# Reshaping an antibody's loops against LYR motif-containing protein 4

The starting design is an antibody Fv that sits against a mostly helical face of LYR motif-containing protein 4 (isoform X3). Every structure and outcome here comes from computation, with nothing measured in the lab.

Target: MAASSRAQVLSLYRALLRESKKFSSYNYRTYAIRRIRDVFRENKNASDPKMVQALLDQAKDSLAIIQRQFTFD

Starting design: VH: QVQLVQSGAEVKKPGASVKVSCKASGYTFTDFEMHWVRQAPGQGLEWMGRIDPKKGGTKYAPRLQDRVTMTRDTSTSTVYMELSSLRSEDTAVYYCARLPPSDENYWGQGTTVTVSS VL: DVVMTQSPLSLPVTLGQPASISCKSSQSLLFLANIYSLNWFQQRPGQSPRRLIYEASKRLSGVPDRFSGSGSGTDFTLKISRVEAEDVGVYYCMQQLYGPPTFGQGTRLEIK

The predicted pose of the binder on its target:
């Protein structure tokens, strides 16, 4: 469902930003936040169910990467 | 323009320590982390660690963390790397650098440390 | 640690000919969408390293357009379309998506 999937995308976007703000490294933190915003801005109007599902999958994978990198940071 | 200027070459005996300095200019020192990378003769690059100059927080390569200490002096815009219990395999050129993801092309000139009996 | 493997380790090339250097990572370097956290550095004899390529394929300012990067996932390539004398040196790939940052072993480019 496009509206439900969009809510999930926004929730993951907020989680990505929240986790990225925790990095102590200024360089990594500012880069991660900027690139996350760029990707979501470029895809804010996606309505094709396949495209929306791809965004959800990418966001989940990226969150796991950010959380793993934070453990090292 | 950004410059990273390092202290001069050092010759040390095994078991000693060395402290290399890196003075930064041309940018706001506390806004960017500083990394240390070394290169043994004829070998590749090895990351040693980084320091956040604002609060002094550090992260070290696991293989070196028992022997390396990084500090900074914000009043002189200088970072320091100290490596203790030196061995012959610590012979290398030591670089300070602003590394990716955000920084362009800013490396110190390198400091040669030679460890020999 | 993420292992970065370069090939070849030694690359003799005739002036004006293309050169190609491979870098393989032990894990995917995909950060987000099509953004790969893969960098290429050049180290000329007696000099500090210089970054050429970021995000696998983007040239830094001042880097000649004969240098290009490509690849995705775990497989990356640096190409020089026409090798010039000033290109002699050692080339390193580097990742910093996963801690600690790691470099490839280096590829020494020489003129035949």
């Amino acid at each position: 469902m496009a509206a439900s999937s969009r809510a999930q995308v926004l929730s993951l976007y907020r989680a990505l930003l929240r986790e990225s703000k925790k990095f102590s490294s200024y360089n990594y933190r500012t880069y991660a936040i900027r690139r996350i915003r760029d990707v979501f801005r470029e895809n804010k109007n996606a309505s094709d169910p396949k495209m929306v599902q791809a965004l959800l999958d990418q966001a989940k994978d990226s969150l796991a990467i950010i959380q793993r990198q934070f453990t090292f940071d | 323009q950004v410059q990273l200027v390092q202290s001069g070459a050092e010759v040390k005996k095994p078991g000693a320590s060395v402290k290399v300095s890196c003075k930064a200019s041309g940018y706001t020192f506390t806004d960017f982390e500083m990394h240390w990378v070394r290169q043994a003769p004829g070998q590749g690059l090895e990351w040693m660690g980084r320091i956040d100059p604002k609060k002094g927080g550090t992260k070290y390569a696991p293989r070196l963390q028992d022997r390396v200490t990084m500090t900074r002096d914000t009043s002189t815009s200088t970072v320091y790397m100290e490596l203790s219990s030196l061995r012959s395999e610590d012979t290398a050129v030591y670089y300070c650098a602003r590394l990716p993801p955000s920084d362009e092309n800013y490396w110190g000139q390198g400091t040669t440390v030679t460890v020999s009996s | 640690d993420v292992v970065m493997t370069q090939s070849p380790l030694s690359l003799p090339v005739t002036l004006g000919q293309p050169a190609s250097i491979s870098c393989k990572s032990s894990q995917s370097l995909l950060f987000l969408a099509n953004i790969y956290s893969l960098n290429w550095f050049q180290q000329r004899p007696g000099q500090s390293p210089r970054r050429l390529i970021y995000e696998a394929s983007k040239r830094l300012s001042g880097v000649p357009d004969r240098f290009s990067g490509s690849g995705s996932g775990t497989d990356f390539t640096l190409k020089i379309s026409r090798v010039e004398a000033e290109d002699v040196g050692v080339y390193y790939c580097m990742q910093q998506l996963y801690g600690p940052p790691t470099f490839g072993q280096g590829t020494r480019l020489e003129i035949k």

H: and L: mark the antibody's heavy and light chains, and target residues have no prefix. Numbering is sequential along each chain.

In CDR-L1, L:F31 and L:L32 lie against a largely hydrophobic patch that includes A32, I36, V39 and I66. Polar contacts surround it: H:E33 hydrogen-bonds to S25 and L:Y98 to R68, while salt bridges join H:R50 to D73 and L:E55 to R35. This design is the current lead as the trials begin.

## Trial 1: What do H:D103L, L:A33F and L:G99N do?

Result: The set is predicted to be harmless but no better, so it is not kept. L:A33 only grazes V39 and Q58, whereas phenylalanine reaches into a pocket lined by L16, I36, V39, F40 and A59. L:N99 loses glycine's faint contacts, and heavy position 103 stays unengaged. The contacts do not explain why filling the pocket brings no net gain.

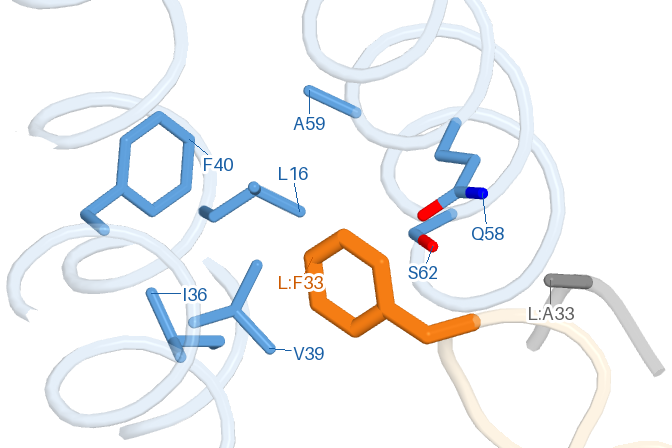
L:A33F near L16, I36, V39 and F40, with the old binder laid onto the new pose, the old side chain gray, the new one orange and target residues blue. Throughout, dashed lines are the polar contacts of just the one model drawn; the description keeps to bonds found in a majority of the models.

## Trial 2: How do H:P100N, L:A33F and L:Q96E fare?

Result: This combination is predicted to be helpful and becomes the current lead. L:F33 again fills the pocket, and its backbone hydrogen-bonds to R35 and S62. H:N100 brushes N27, while L:E96 loses a slight contact with Y28. Burying an aromatic ring plausibly helps, but trial 1 has the same ring, so the accompanying replacements seem to matter.

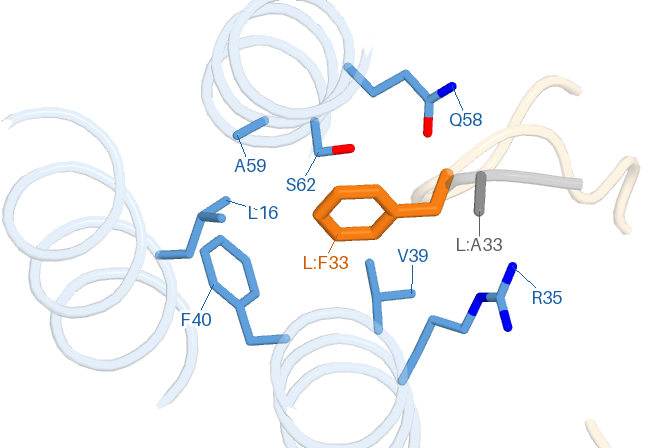
L:A33F with L16, R35, V39, F40 and S62.

## Trial 3: What happens with H:S102D and L:F33A?

Result: The pair is predicted to be harmful. Back at alanine, light position 33 retains only V39 from the pocket. H:D102 turns a hydrogen bond with R34 into a salt bridge, which apparently cannot make up for the missing ring.

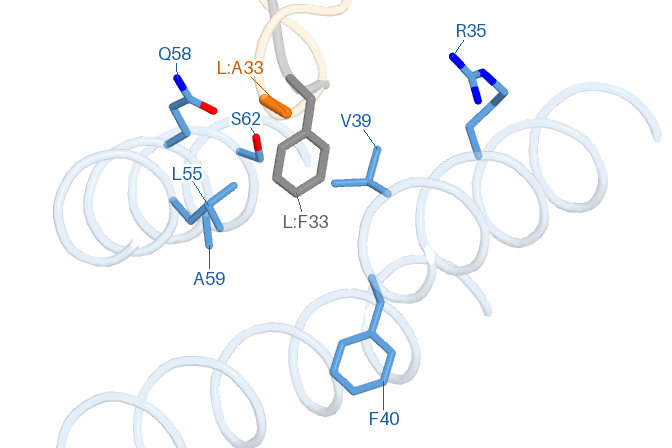
L:F33A with V39, F40, Q58 and S62.

## Trial 4: What if L:F33A comes with L:G99N?

Result: Together they are predicted to be very harmful. The antibody can no longer be placed reliably, so its new contacts are unknown. Emptying the pocket while restricting a flexible CDR-L3 glycine near Q69 and F72 may unsettle both loops.

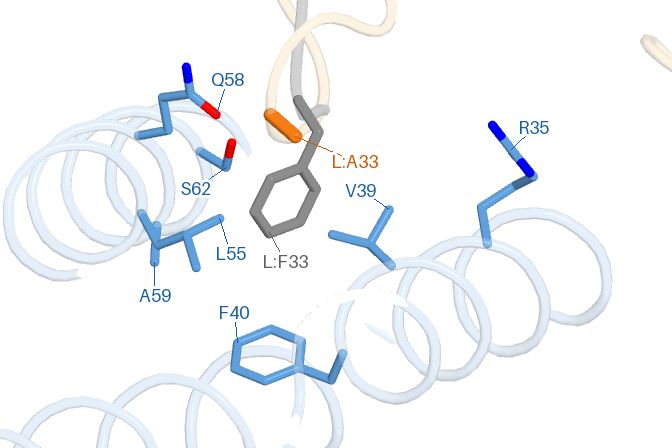
L:F33A beside R35, V39, F40 and A59.

## Trial 5: What comes of H:F32Y, H:S102D and L:F33Y?

Result: These replacements are predicted to be harmful. L:Y33 keeps only Q58 from the pocket, perhaps because its hydroxyl is costly to bury among hydrocarbons. H:Y32 stays at the margin near Y26 and N27. H:D102 again pairs with R34 and, being shared with trial 3, could also contribute to the setback.

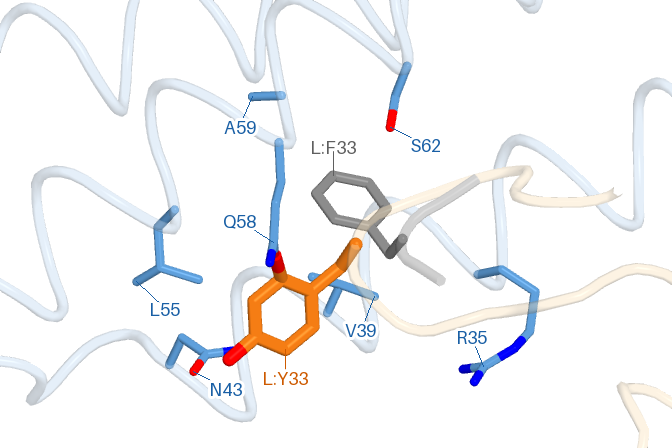
L:F33Y with V39, N43, L55 and Q58.

## Trial 6: Where do H:K55Y, L:Y98H and L:G99N take the design?

Result: The change is predicted to be harmful. In the current lead, L:Y98 rests on I65 and its backbone bonds to Q69; the smaller, more polar histidine merely skims Y28. H:K59 also lets go of F72. L:N99 hardly reaches D73 and H:Y55 finds no lasting partner, so little seems to offset those losses.

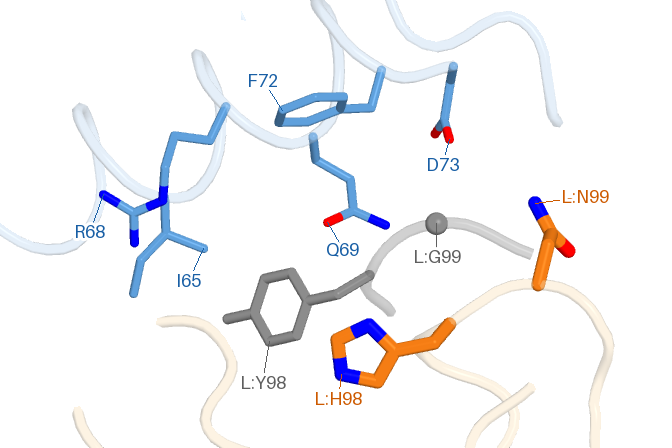
L:Y98H and L:G99N with I65, Q69, F72 and D73.

## Trial 7: What is the effect of H:F32S and L:F31L?

Result: It is predicted to be harmful. L:F31 lies against Y28, Y31 and A32, and leucine gives these up for a backbone hydrogen bond to S62. Its neighbor L:F33 loses I36. Heavy position 32 is peripheral either way, so losing a flat ring beside the target's tyrosines is the likelier cause.

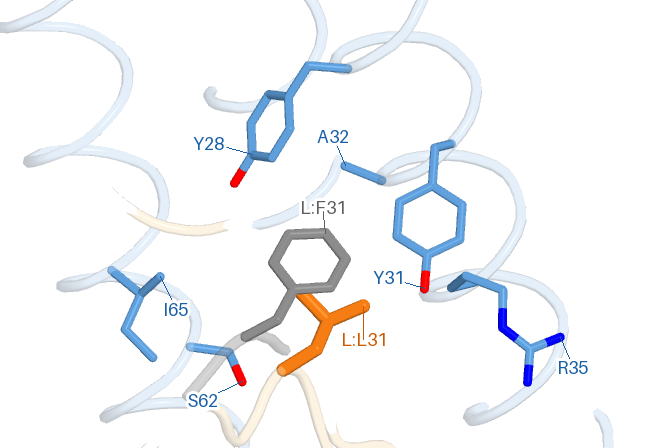
L:F31L with Y28, Y31, A32 and S62.

## Trial 8: How does the design respond to H:R50L and L:Y98L?

Result: The two leucines are predicted to be harmful together. H:L50 cannot keep arginine's salt bridge to D73, and L:L98 only grazes I65 and Q69, which the tyrosine engages. H:K59 also loses its bond to the F72 backbone. Either replacement could be responsible.

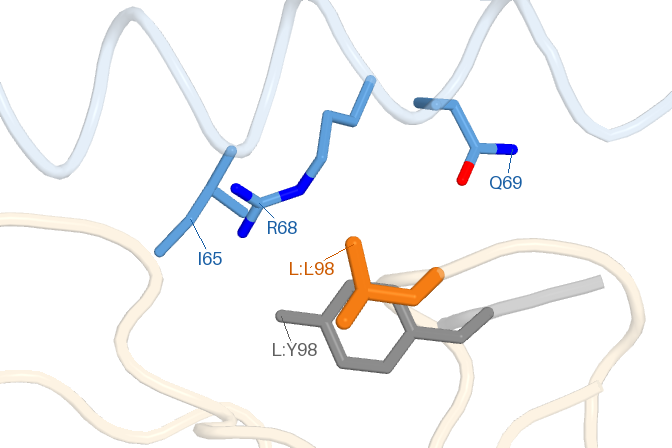
L:Y98L with I65, R68 and Q69.

## Trial 9: What about L:F33H and L:G99P?

Result: This pairing is predicted to be strongly harmful, and no dependable pose emerges. Histidine may be too polar for the pocket that L:F33 fills, and proline may deny CDR-L3 a backbone shape that glycine allows.

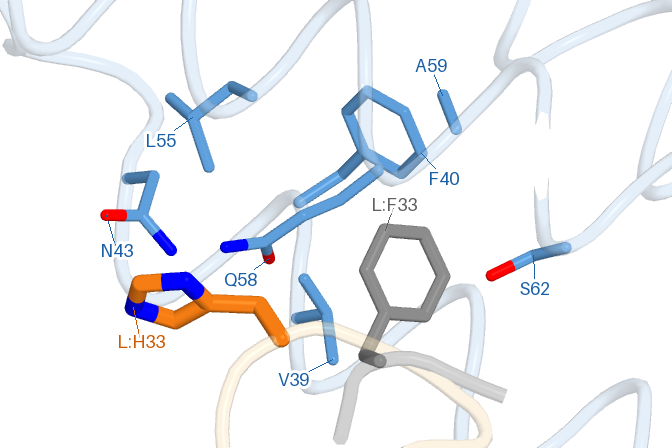
L:F33H with V39, F40, Q58 and A59.

## Trial 10: What do L:L32S, L:F33Y and L:G99R bring?

Result: The trio is predicted to be very harmful, again leaving the antibody's placement uncertain. Serine removes the hydrophobic bulk that L:L32 sets against A32, I36 and I66. That could compound the effects of a hydroxyl at the pocket and a long, charged side chain in place of glycine.

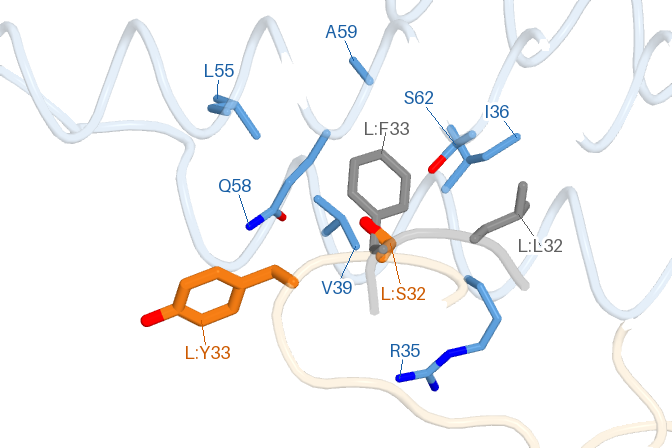
L:F33Y and L:L32S with I36, V39, Q58 and S62.

## Trial 11: How do H:D103E and L:L32I turn out?

Result: The pair is predicted to be helpful, and both replacements enter the current lead. Glutamate, one carbon longer than the unengaged aspartate, forms a salt bridge with R34. L:I32 keeps leucine's contacts and adds R35 and I65, suggesting that its branching suits this surface. Their separate contributions are unknown.

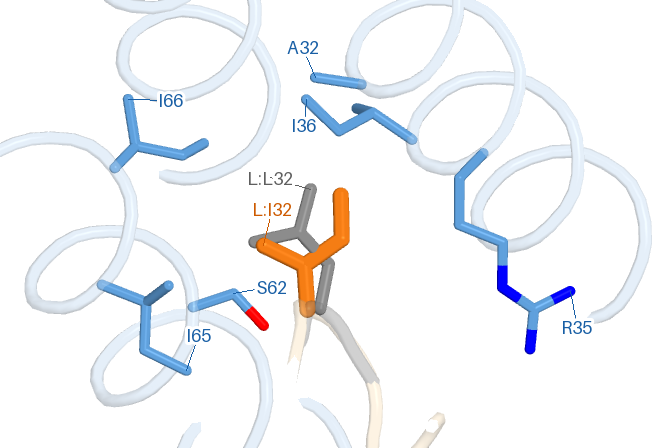
L:L32I with A32, R35, I36, I65 and I66.

## Trial 12: What follows from L:Y98L and L:P100A?

Result: These are predicted to be helpful, giving a new current lead. Where L:Y98 now leans only on Q69, leucine nestles among F23, Y28, Q69, F72 and D73. L:A100 gives up proline's contact with F72, and H:E33 gains a bond to the N27 backbone.

The same leucine hardly engages in trial 8. Removing proline may let the loop settle differently, though this design also retains H:R50 and carries trial 11's replacements.

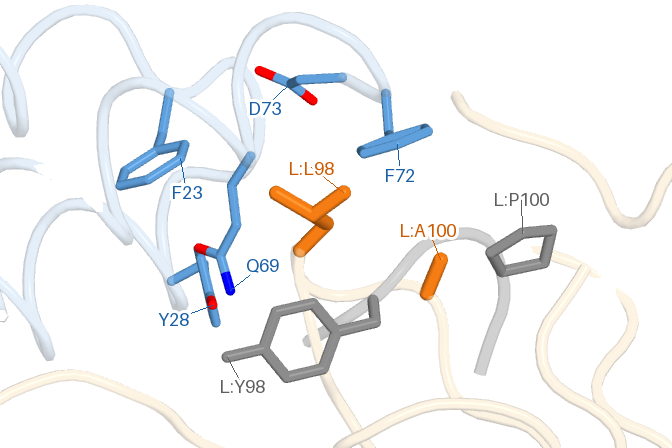
L:Y98L and L:P100A with F23, Y28 and F72, the old binder laid onto the new pose.

## Trial 13: What do H:D31S, L:F31Y and L:I32L change?

Result: The combination is predicted to be very harmful. H:S31 gains a backbone hydrogen bond with Y26, L:Y31 keeps the ring's contacts and bonds to the A32 backbone, and L:L32 loses R35. Such modest shifts do not explain so large a drop.

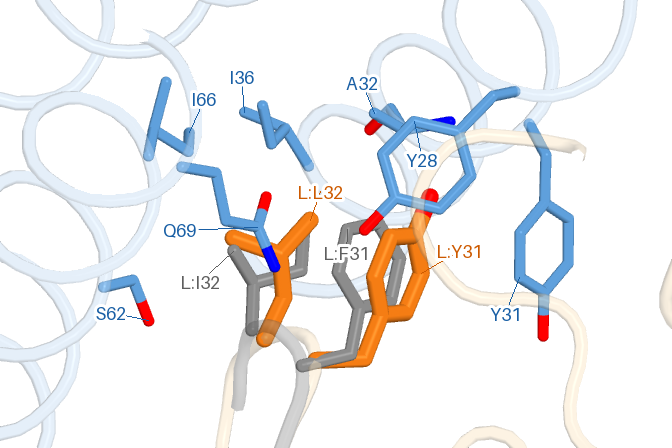
L:F31Y and L:I32L with Y28, Y31, A32 and I36.

## Trial 14: How about L:I32V, L:L97I and L:G99A?

Result: Though chemically conservative, the set is predicted to be strongly harmful. The shorter L:V32 loses A32 and I36. L:I97 gains backbone bonds to Y28 and Q69, and L:A99 meets Y28, but L:L98 loses Y28 and D73. An underfilled helical patch and a shifted CDR-L3 are both plausible causes.

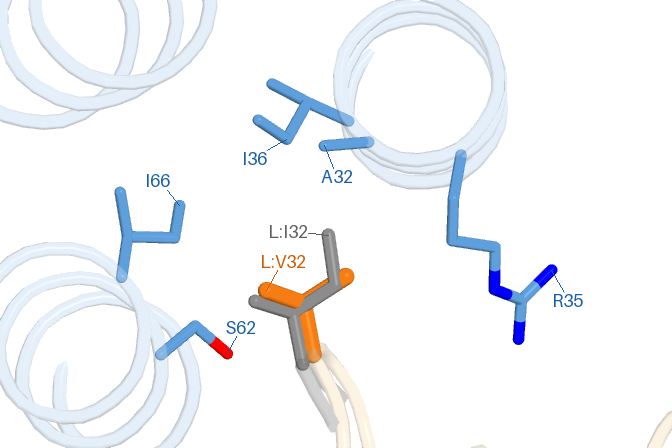
L:I32V with A32, I36, S62 and I66.

## Trial 15: What happens with H:E33K and H:N100T?

Result: They are predicted to be very harmful, with no trustworthy pose to inspect. In the current lead, H:E33 hydrogen-bonds along S25, Y26 and N27, while H:N100 only brushes N27. Lysine reverses the charge and cannot accept hydrogen bonds as a carboxylate does, making it the stronger suspect.

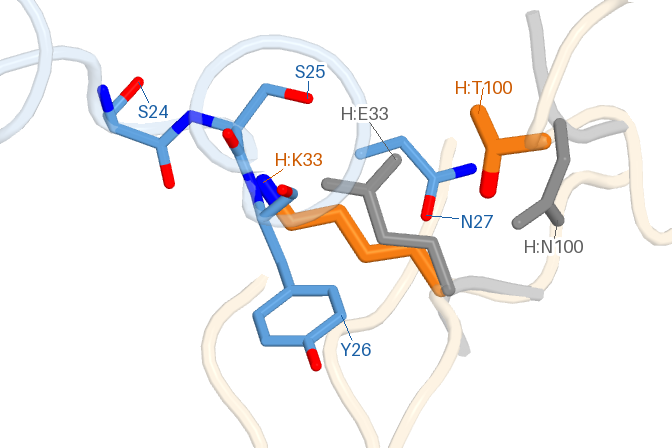
H:E33K and H:N100T with S25, Y26 and N27, the variant laid onto the earlier design's pose.

## Trial 16: How do H:S102V, L:L30F and L:I35W fare?

Result: Enlarging all three side chains is predicted to be highly harmful. H:V102 meets Y31 and R34, and L:F30 stays on I65. L:W35 leaves R35 for Y31 and A32, while L:F31 trades Y31 for F23, I65 and I66. The tryptophan may be crowding that ring out of its place.

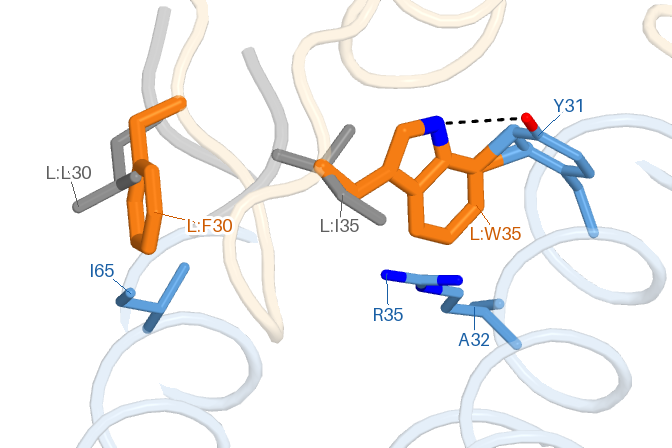
L:I35W and L:L30F with Y31, A32, R35 and I65.

## Trial 17: What is the effect of H:N100Q and L:I32F?

Result: This pair is predicted to be very harmful. H:Q100 gains a hydrogen bond to N27, and L:F32 touches the same residues as isoleucine. However, H:P101 loses N27 and L:F33 loses I36. The larger side chains may displace their neighbors, though that only partly explains the drop.

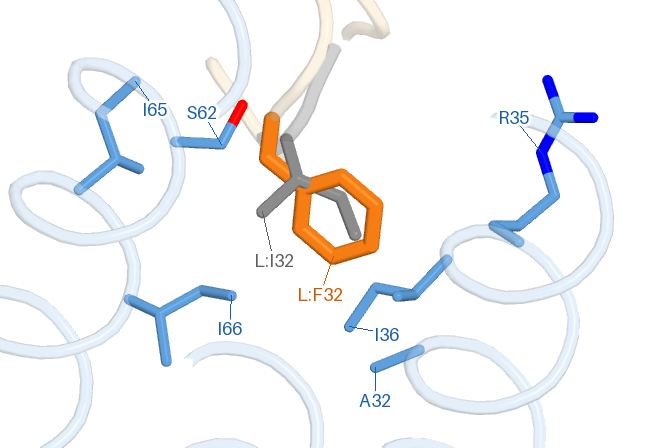
L:I32F with A32, R35, I36 and I66.

## Trial 18: What comes of L:K58L and L:L98R?

Result: The replacements are predicted to be strongly harmful. L:L58 removes a positive charge from beside R35, but L:R98 puts one next to R68. The arginine bonds to Q69 while abandoning leucine's contacts with F23, Y28 and F72, a loss that probably outweighs any relief at R35.

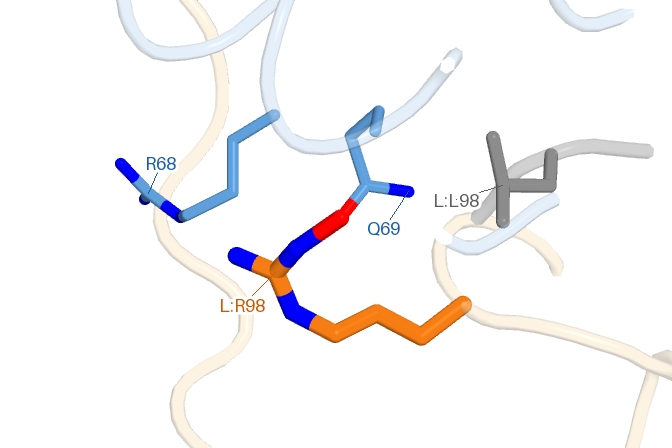
L:L98R with R68 and Q69, the old binder laid onto the new pose.

## The final design

The best design comes from trial 12 and carries H:P100N, H:D103E, L:L32I, L:A33F, L:Q96E, L:Y98L and L:P100A. It is predicted to be far better than the start, with moderate confidence in the modelled interface.

Final design: VH: QVQLVQSGAEVKKPGASVKVSCKASGYTFTDFEMHWVRQAPGQGLEWMGRIDPKKGGTKYAPRLQDRVTMTRDTSTSTVYMELSSLRSEDTAVYYCARLNPSEENYWGQGTTVTVSS VL: DVVMTQSPLSLPVTLGQPASISCKSSQSLLFIFNIYSLNWFQQRPGQSPRRLIYEASKRLSGVPDRFSGSGSGTDFTLKISRVEAEDVGVYYCMQELLGAPTFGQGTRLEIK

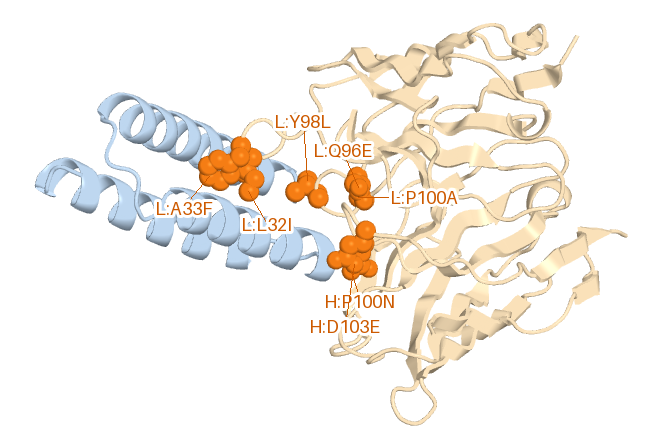
The final complex, with the target pale blue, the binder pale orange and side chains that differ from the start as orange spheres.

## What this target wants

Because replacements come in groups, these preferences are inferences. The predictions favor a closely fitted hydrophobic CDR-L1: L:F31 beside Y28 and Y31, L:I32 against I36 and I66, and L:F33 in the pocket by L16 and V39. In CDR-L3, they favor L:L98 among the target's aromatic rings, when accompanied by L:A100.

Around that core, they favor acidic side chains, with H:E33 bonding along S25 to N27 and H:E103 reaching R34. Keeping H:R50 and the flexible L:G99 also looks prudent.

They argue against small or polar residues at light positions 32 and 33, extra bulk at light positions 32 and 35, and positive charge at heavy position 33 or light position 98. A side chain's own new contacts are a poor guide here unless its neighbors keep their fit too.